Interviewer: The target is a DUF4398 domain-containing protein from a Betaproteobacteria bacterium: MAVYRSLASLLVCLVMAGCGTFSSKGEPELGFGIRAFEDGEHVYAARLLQLSLDAGLRGTSNRASAHKYLAFIHCASSRIQQCRDEFKMALEVDSSFDLRDDEAGHPIWGPAFRSVKPKK

The starting design is a 72-residue minibinder: SEELEELRRAVEEFQRKVGDPEHAHLAQRALEKVESMPEERREEAIERQREALEVYPRNPQEFPNIALDLLA

In silico complex, binder last:
Amino acid sequence: MAVYRSLASLLVCLVMAGCGTFSSKGEPELGFGIRAFEDGEHVYAARLLQLSLDAGLRGTSNRASAHKYLAFIHCASSRIQQCRDEFKMALEVDSSFDLRDDEAGHPIWGPAFRSVKPKK
Amino acid sequence: SEELEELRRAVEEFQRKVGDPEHAHLAQRALEKVESMPEERREEAIERQREALEVYPRNPQEFPNIALDLLA
């Protein structure tokens, strides 16, 4: 939304107590999907992560995160090309996407990510 | 329709009583999908979701799969 529309929205919100933000589509599913991945429920996690994207997840960082975890799941299941494809999607939606230091050293998805990461 | 309103009330009651916020969320998302369906397919979807809520206490771990199938 443009900045000038934010000013008008603030005035309306002040009149209506509890003016909620419209729910961010896909963000709850993203969170549930990440937690499912951390719990080892990879099939369920992948379905939730895909649902988050299909629901219209906004924000380049959030969309890249969904693709990152889908890549992790593919790599963990030895589907290396699909893992690379998801990392490519993460980079397409967020050109500044990178793995965290504690992710980059992983013996399977670390090399898979480096194989698709643009060079300097 | 009366069936859709009955389903909405069943989902609201489910959301108040279920202790799993993820299942409550998926139930709401599935209801929204059913509400957006063409009328000709809505009756079957209503019945499927109502049945999922009805059998939930017997097999809660299957509920996410049923909800995700409705959302597909």

Where do they meet?

Designer: On a mostly helical patch of the target. From the binder's second helix, E22 lies against target F32 and Y44, H25 against P28, E29 and F32, and R29 pairs with E29. From its fourth helix, P64 and L68 rest on target Y44, L68 and D69 meet R47, and L71 covers L51. All structures and binding outcomes here are computed predictions, not measurements.

Interviewer: Is binding diminished in the P64A mutant?

Designer: No, it is predicted to be enhanced, so this becomes the working design. Alanine sits against target Y44 just as proline did. The contacts don't explain the gain, though alanine may suit the fourth helix better.

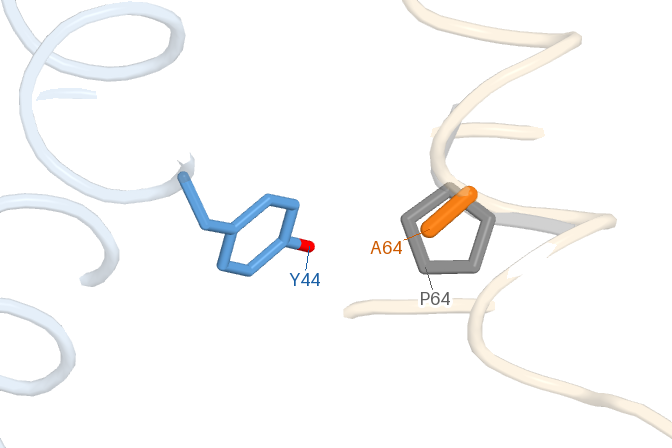
P64A beside target Y44, with the old side chain gray, the new one orange and target residues blue. Only one of the repeated predictions is pictured each time, with dashes for its possible hydrogen bonds; the discussion ignores those that don't recur across predictions.

Interviewer: I'm tempted to drop E2R. Would that mean missing a better binder?

Designer: No, predicted binding is about the same, so E2 stays. Neither charge at this spot in the first helix makes lasting contact with the target.

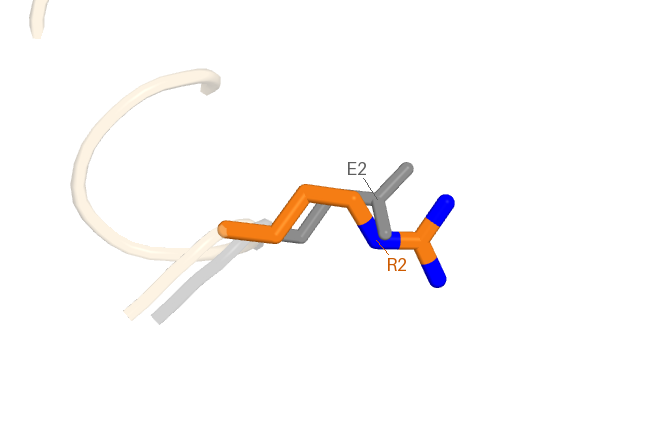
E2R, with no target residue near enough to draw.

Interviewer: Is P21A+L68Y an improvement over the working design?

Designer: No, it's a large predicted step backward, with no reliable bound arrangement. Binder P21 only grazes target F32, whereas L68 nestles against Y44 and R47. Tyrosine may be too bulky there, but either substitution could be responsible.

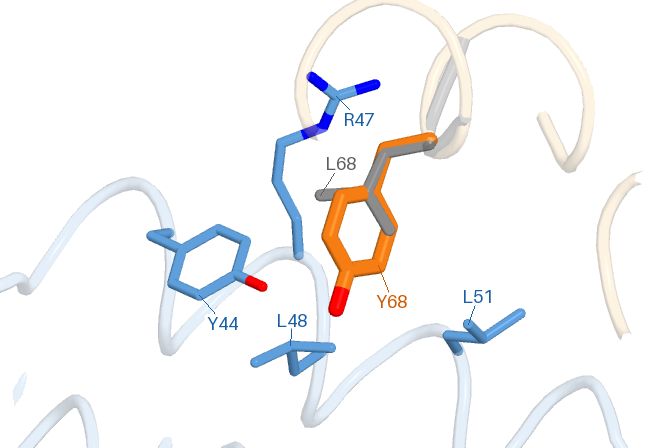
L68Y overlaid on the earlier pose, with target Y44, R47, L48 and L51.

Interviewer: Does R29S+A64L weaken binding?

Designer: No, it is undiminished in the prediction, but no better, so we keep the working design. Serine gives up the salt bridge to target E29, while leucine maintains the contact with Y44. Either both matter little, or a loss and a gain cancel.

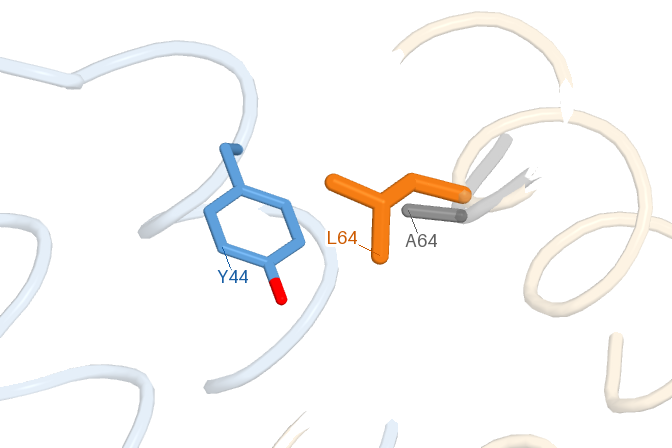
A64L by target Y44, with the old binder overlaid on the new pose.

Interviewer: Would I miss a better binder by dropping L26E+L68I?

Designer: No, drop it; predicted binding declines sharply, and no convincing complex forms. Binder L26, in the second helix, lightly touches target Y44 and L48, an oily setting for a charged glutamate. Isoleucine at 68 branches closer to the backbone than leucine, which might also spoil the fit.

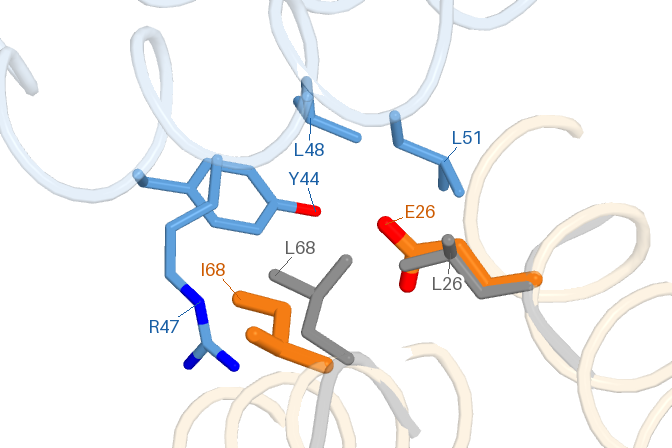
L26E+L68I overlaid on the earlier pose, with target Y44, R47, L48 and L51.

Interviewer: Does L26M+L68Y improve on the working design?

Designer: No, it is predicted to be far worse, without a dependable binding position. Methionine keeps binder position 26 hydrophobic, so a new charge isn't needed for such a loss. Tyrosine replacing L68 against target Y44 and R47 is again a suspect.

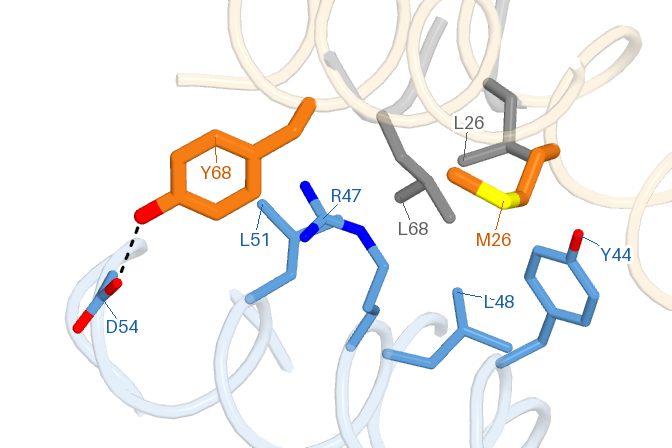
L26M+L68Y with target Y44, R47, L48, L51 and D54.

Interviewer: Is binding diminished with L26M+L68V?

Designer: Yes, greatly, in the prediction, and the binder's placement is uncertain. Valine may be too short to reach target Y44 and R47 as leucine does. But this mutant shares L26M with the previous one, so methionine could contribute to both losses.

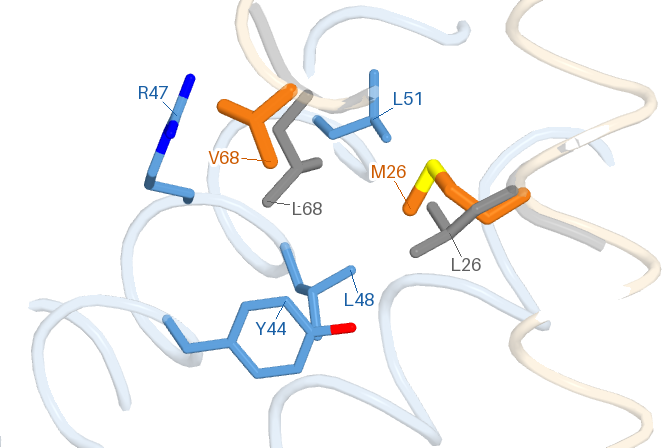
L26M+L68V overlaid on the earlier pose, with target Y44, R47, L48 and L51.

Interviewer: Suppose I leave out E22P+H25S. Do I lose a better binder?

Designer: No, expected binding falls steeply, with no trustworthy docking. In this working design, binder E22 lies on target F32 and Y44, hydrogen-bonds to Y44 and pairs with R35. H25 covers target P28, E29 and F32 and hydrogen-bonds to E29. Proline cannot supply those polar bonds, and serine probably covers too little surface.

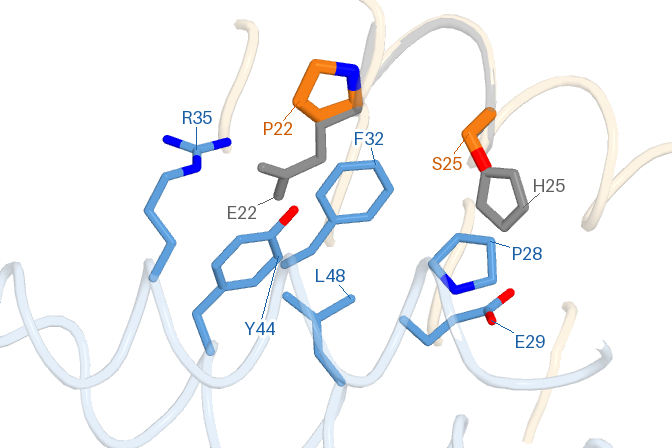
E22P+H25S overlaid on the earlier pose, with target P28, E29, F32, R35, Y44 and L48.

Interviewer: Is E22Q+L68M a step forward?

Designer: No, a long step back by prediction, and the complex is poorly defined. Glutamine keeps glutamate's shape but lacks the charge for target R35, and may bond less well to Y44. Methionine changes the packing at binder position 68 too, so the blame can't be divided.

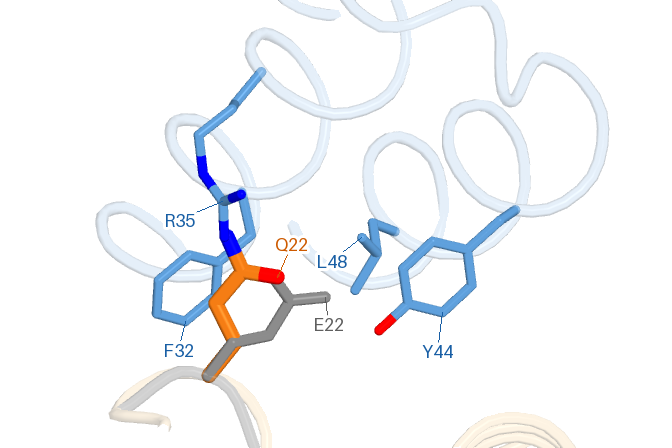
E22Q overlaid on the earlier pose, with target F32, R35, Y44 and L48.

Interviewer: Does binding suffer in V18T+A64R?

Designer: No, predicted binding is enhanced, and this becomes the working design. Arginine keeps alanine's contact with target Y44 and adds a salt bridge to E41, in a target loop. Its long stem can lie along the ring while its charged tip reaches the acid. That is the likely explanation, since binder position 18 has no steady target contact before or after, but the substitutions arrive together.

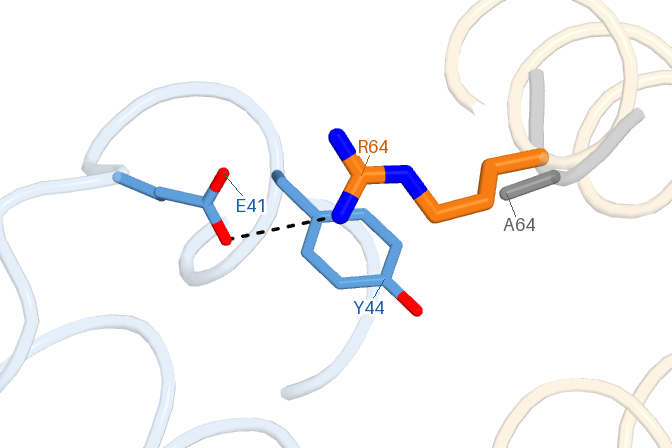
A64R with target E41 and Y44.

Interviewer: I'm inclined to discard P21E. Would I be passing up a better binder?

Designer: No, it is expected to bind about the same, so P21 stays. Both side chains merely brush target F32, suggesting this position contributes little.

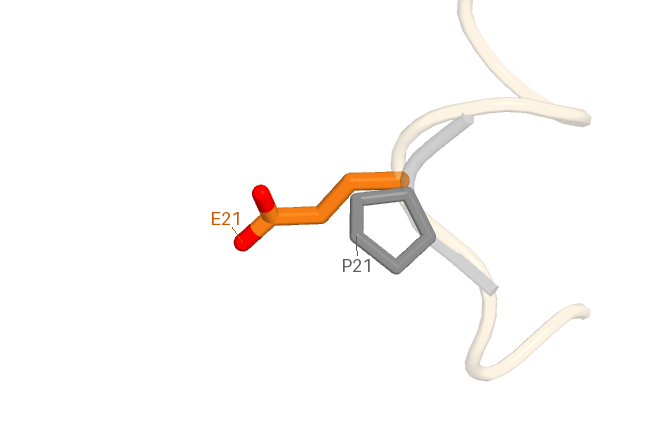
P21E, with no target residue close enough to show.

Interviewer: Is D69K better than the working design?

Designer: No, it's predicted to be much worse. Binder D69 forms a salt bridge with target R47, while lysine holds no steady contact. The substitution removes an attraction and probably adds repulsion between positive charges.

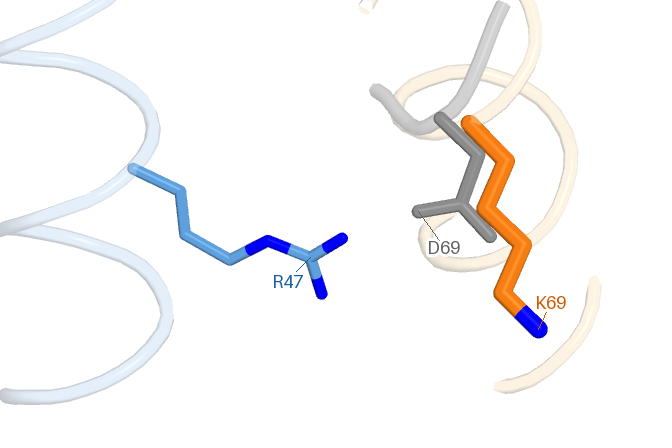
D69K with target R47.

Interviewer: Is binding reduced in E22R+L68I?

Designer: Yes, heavily, according to the prediction, which finds no secure placement. Arginine reverses the charge of binder E22 and cannot accept a hydrogen bond from target Y44. Isoleucine also reshapes the contact with Y44 and R47, so either could be at fault.

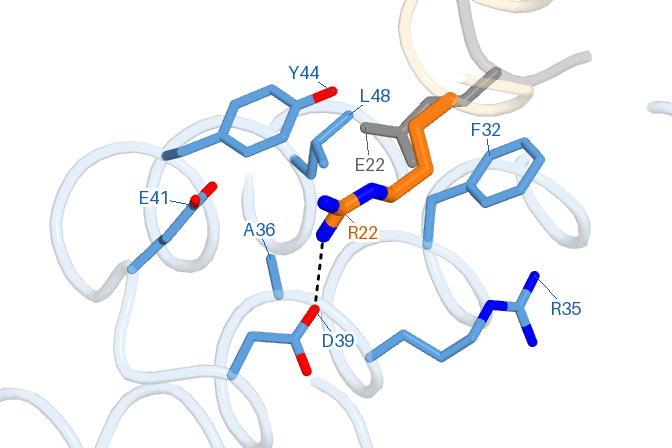
E22R with target F32, R35, A36, D39, E41, Y44 and L48.

Interviewer: Would skipping R64I cost me a better binder?

Designer: No, skip it; modelled binding drops a long way. Isoleucine still meets target Y44, but the salt bridge to E41 is gone. With binder T18 unchanged, this supports arginine's importance. Alanine and leucine lack that bridge too, so isoleucine's branching near the backbone may be an additional cost.

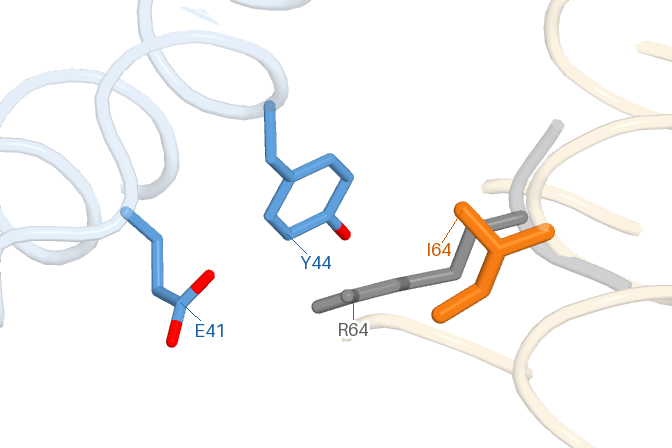
R64I with target E41 and Y44.

Interviewer: Is H25W+L68Y an improvement?

Designer: No, a major predicted setback, with no credible bound structure. Tryptophan may crowd the space histidine fills against target P28, E29 and F32, and disturb the hydrogen bond to E29. But L68Y accompanies large losses with other partners, so we can't judge tryptophan alone.

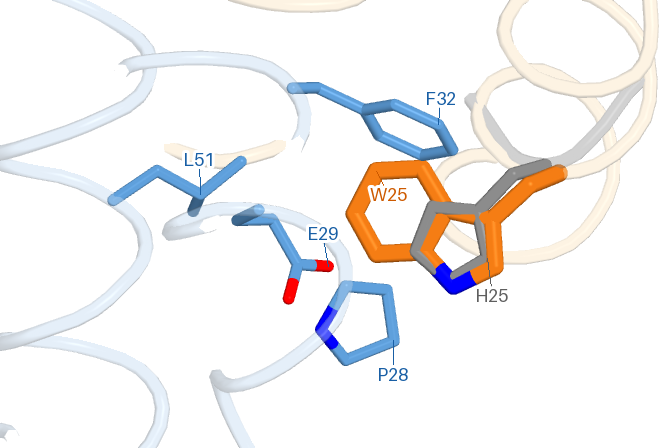
H25W overlaid on the earlier pose, with target P28, E29, F32 and L51.

Interviewer: Is binding diminished by L68M alone?

Designer: Yes, the prediction is plainly worse, so leucine stays. Methionine keeps the contacts with target Y44 and R47 and even extends to L48 and L51. Touching more residues needn't mean fitting better: leucine's shape may be snugger, and methionine's flexible chain may cost more to hold still.

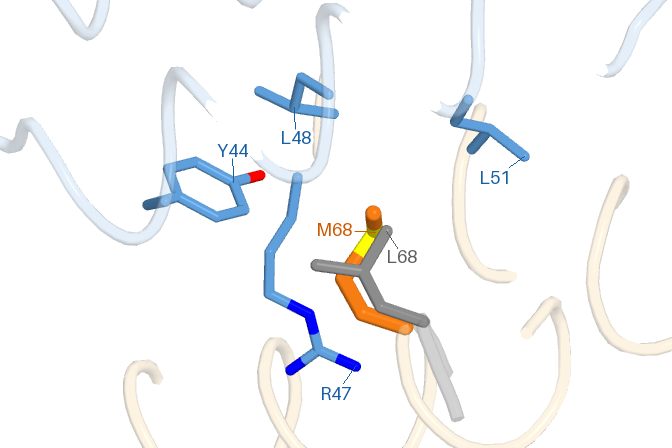
L68M with target Y44, R47, L48 and L51.

Interviewer: I'm tempted to drop D20S+Q49L. Would I miss a better binder?

Designer: Yes, keep it; it is predicted to bind better and becomes the working design. Binder position 20 is in a loop and 49 in the third helix, and neither holds a target contact before or after. They might steady the binder's fold, but the contacts leave the gain unexplained.

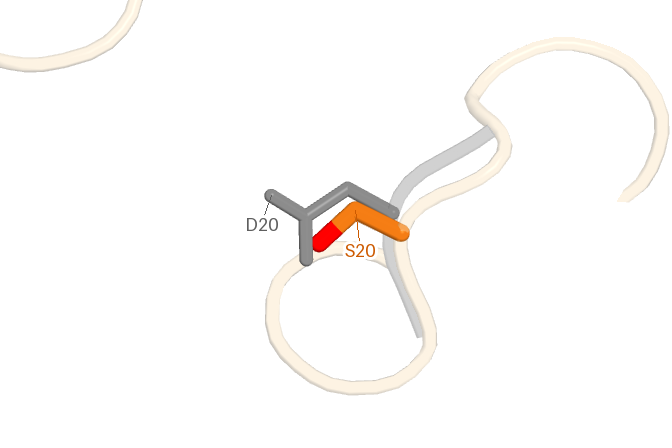
D20S, with no target residue within drawing range.

Interviewer: Does E2R+R41E beat the working design?

Designer: No, it's on par in the prediction and isn't carried forward. These opposite charge reversals, in the binder's first and third helices, neither make nor break a steady target contact.

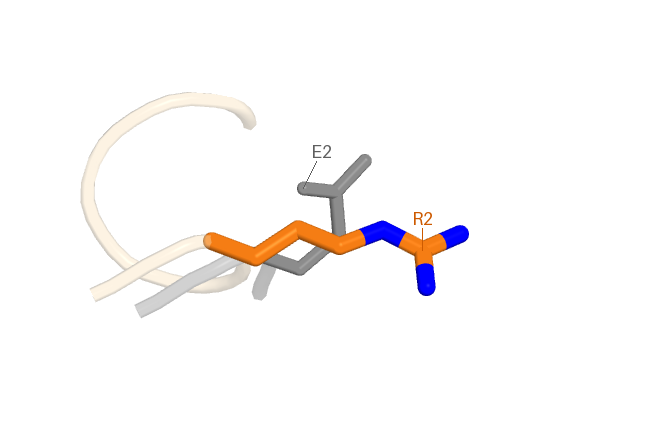
E2R, with no target residue nearby to draw.

Interviewer: Is binding weaker with E43P+N65D?

Designer: No, predicted binding is about level, and the working design stands. Binder position 43 doesn't engage the target with either residue. At 65, aspartate only skims target R47, as asparagine does, so an opposite charge nearby doesn't guarantee a salt bridge.

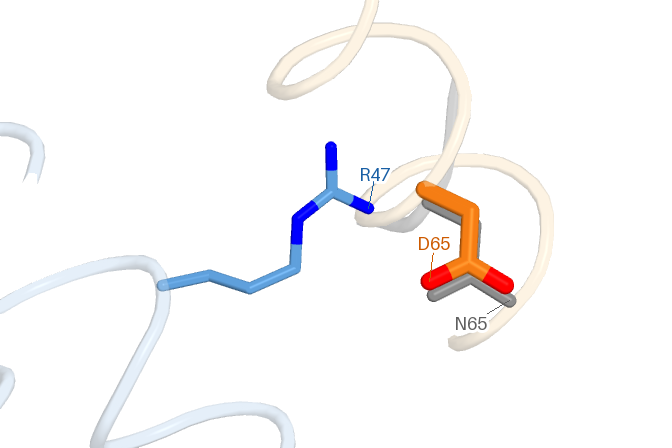
N65D with target R47.

Interviewer: Which design comes out best overall?

Designer: The one carrying V18T+D20S+Q49L+P64R relative to the start. It is predicted to bind far better than the starting design, with a confidently modelled interface.

Its sequence is: SEELEELRRAVEEFQRKTGSPEHAHLAQRALEKVESMPEERREEAIERLREALEVYPRNPQEFRNIALDLLA

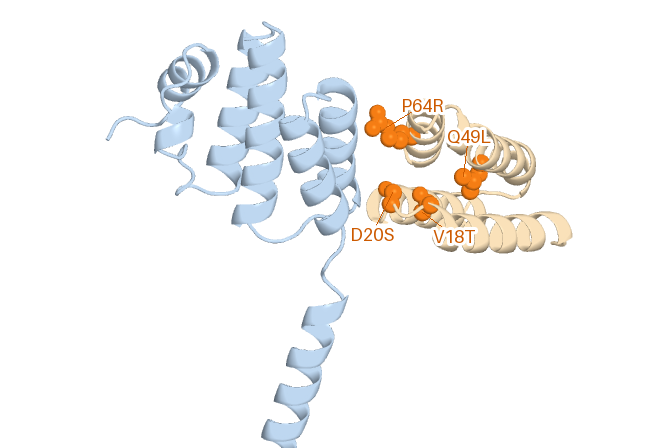
The final complex, with the target pale blue, the binder pale orange and side chains that differ from the start as orange spheres.

Interviewer: So what does this target want from a binder?

Designer: The predictions favor close packing around target Y44, flanked by matching charges. The clearest preferences are in the binder's fourth helix: arginine at 64, lying on Y44 and pairing with target E41; leucine at 68, against Y44 and R47; and aspartate at 69, pairing with R47.

They also favor retaining binder E22, which packs and hydrogen-bonds at target Y44; H25, which covers P28 and F32 and bonds to E29; and L26, which rests on Y44 in the final design. Those three change only in double mutants, so their individual needs are less certain. Binder R29 pairs with target E29 but may be replaceable, and L71 provides a hydrophobic contact with L51 that no mutant tests.

Avoid lysine at binder position 69, isoleucine at 64, and replacing L68, even with a similar hydrophobic residue. Away from the interface, the charge reversals make little predicted difference, though the gain with D20S+Q49L suggests the binder's supporting structure deserves attention too.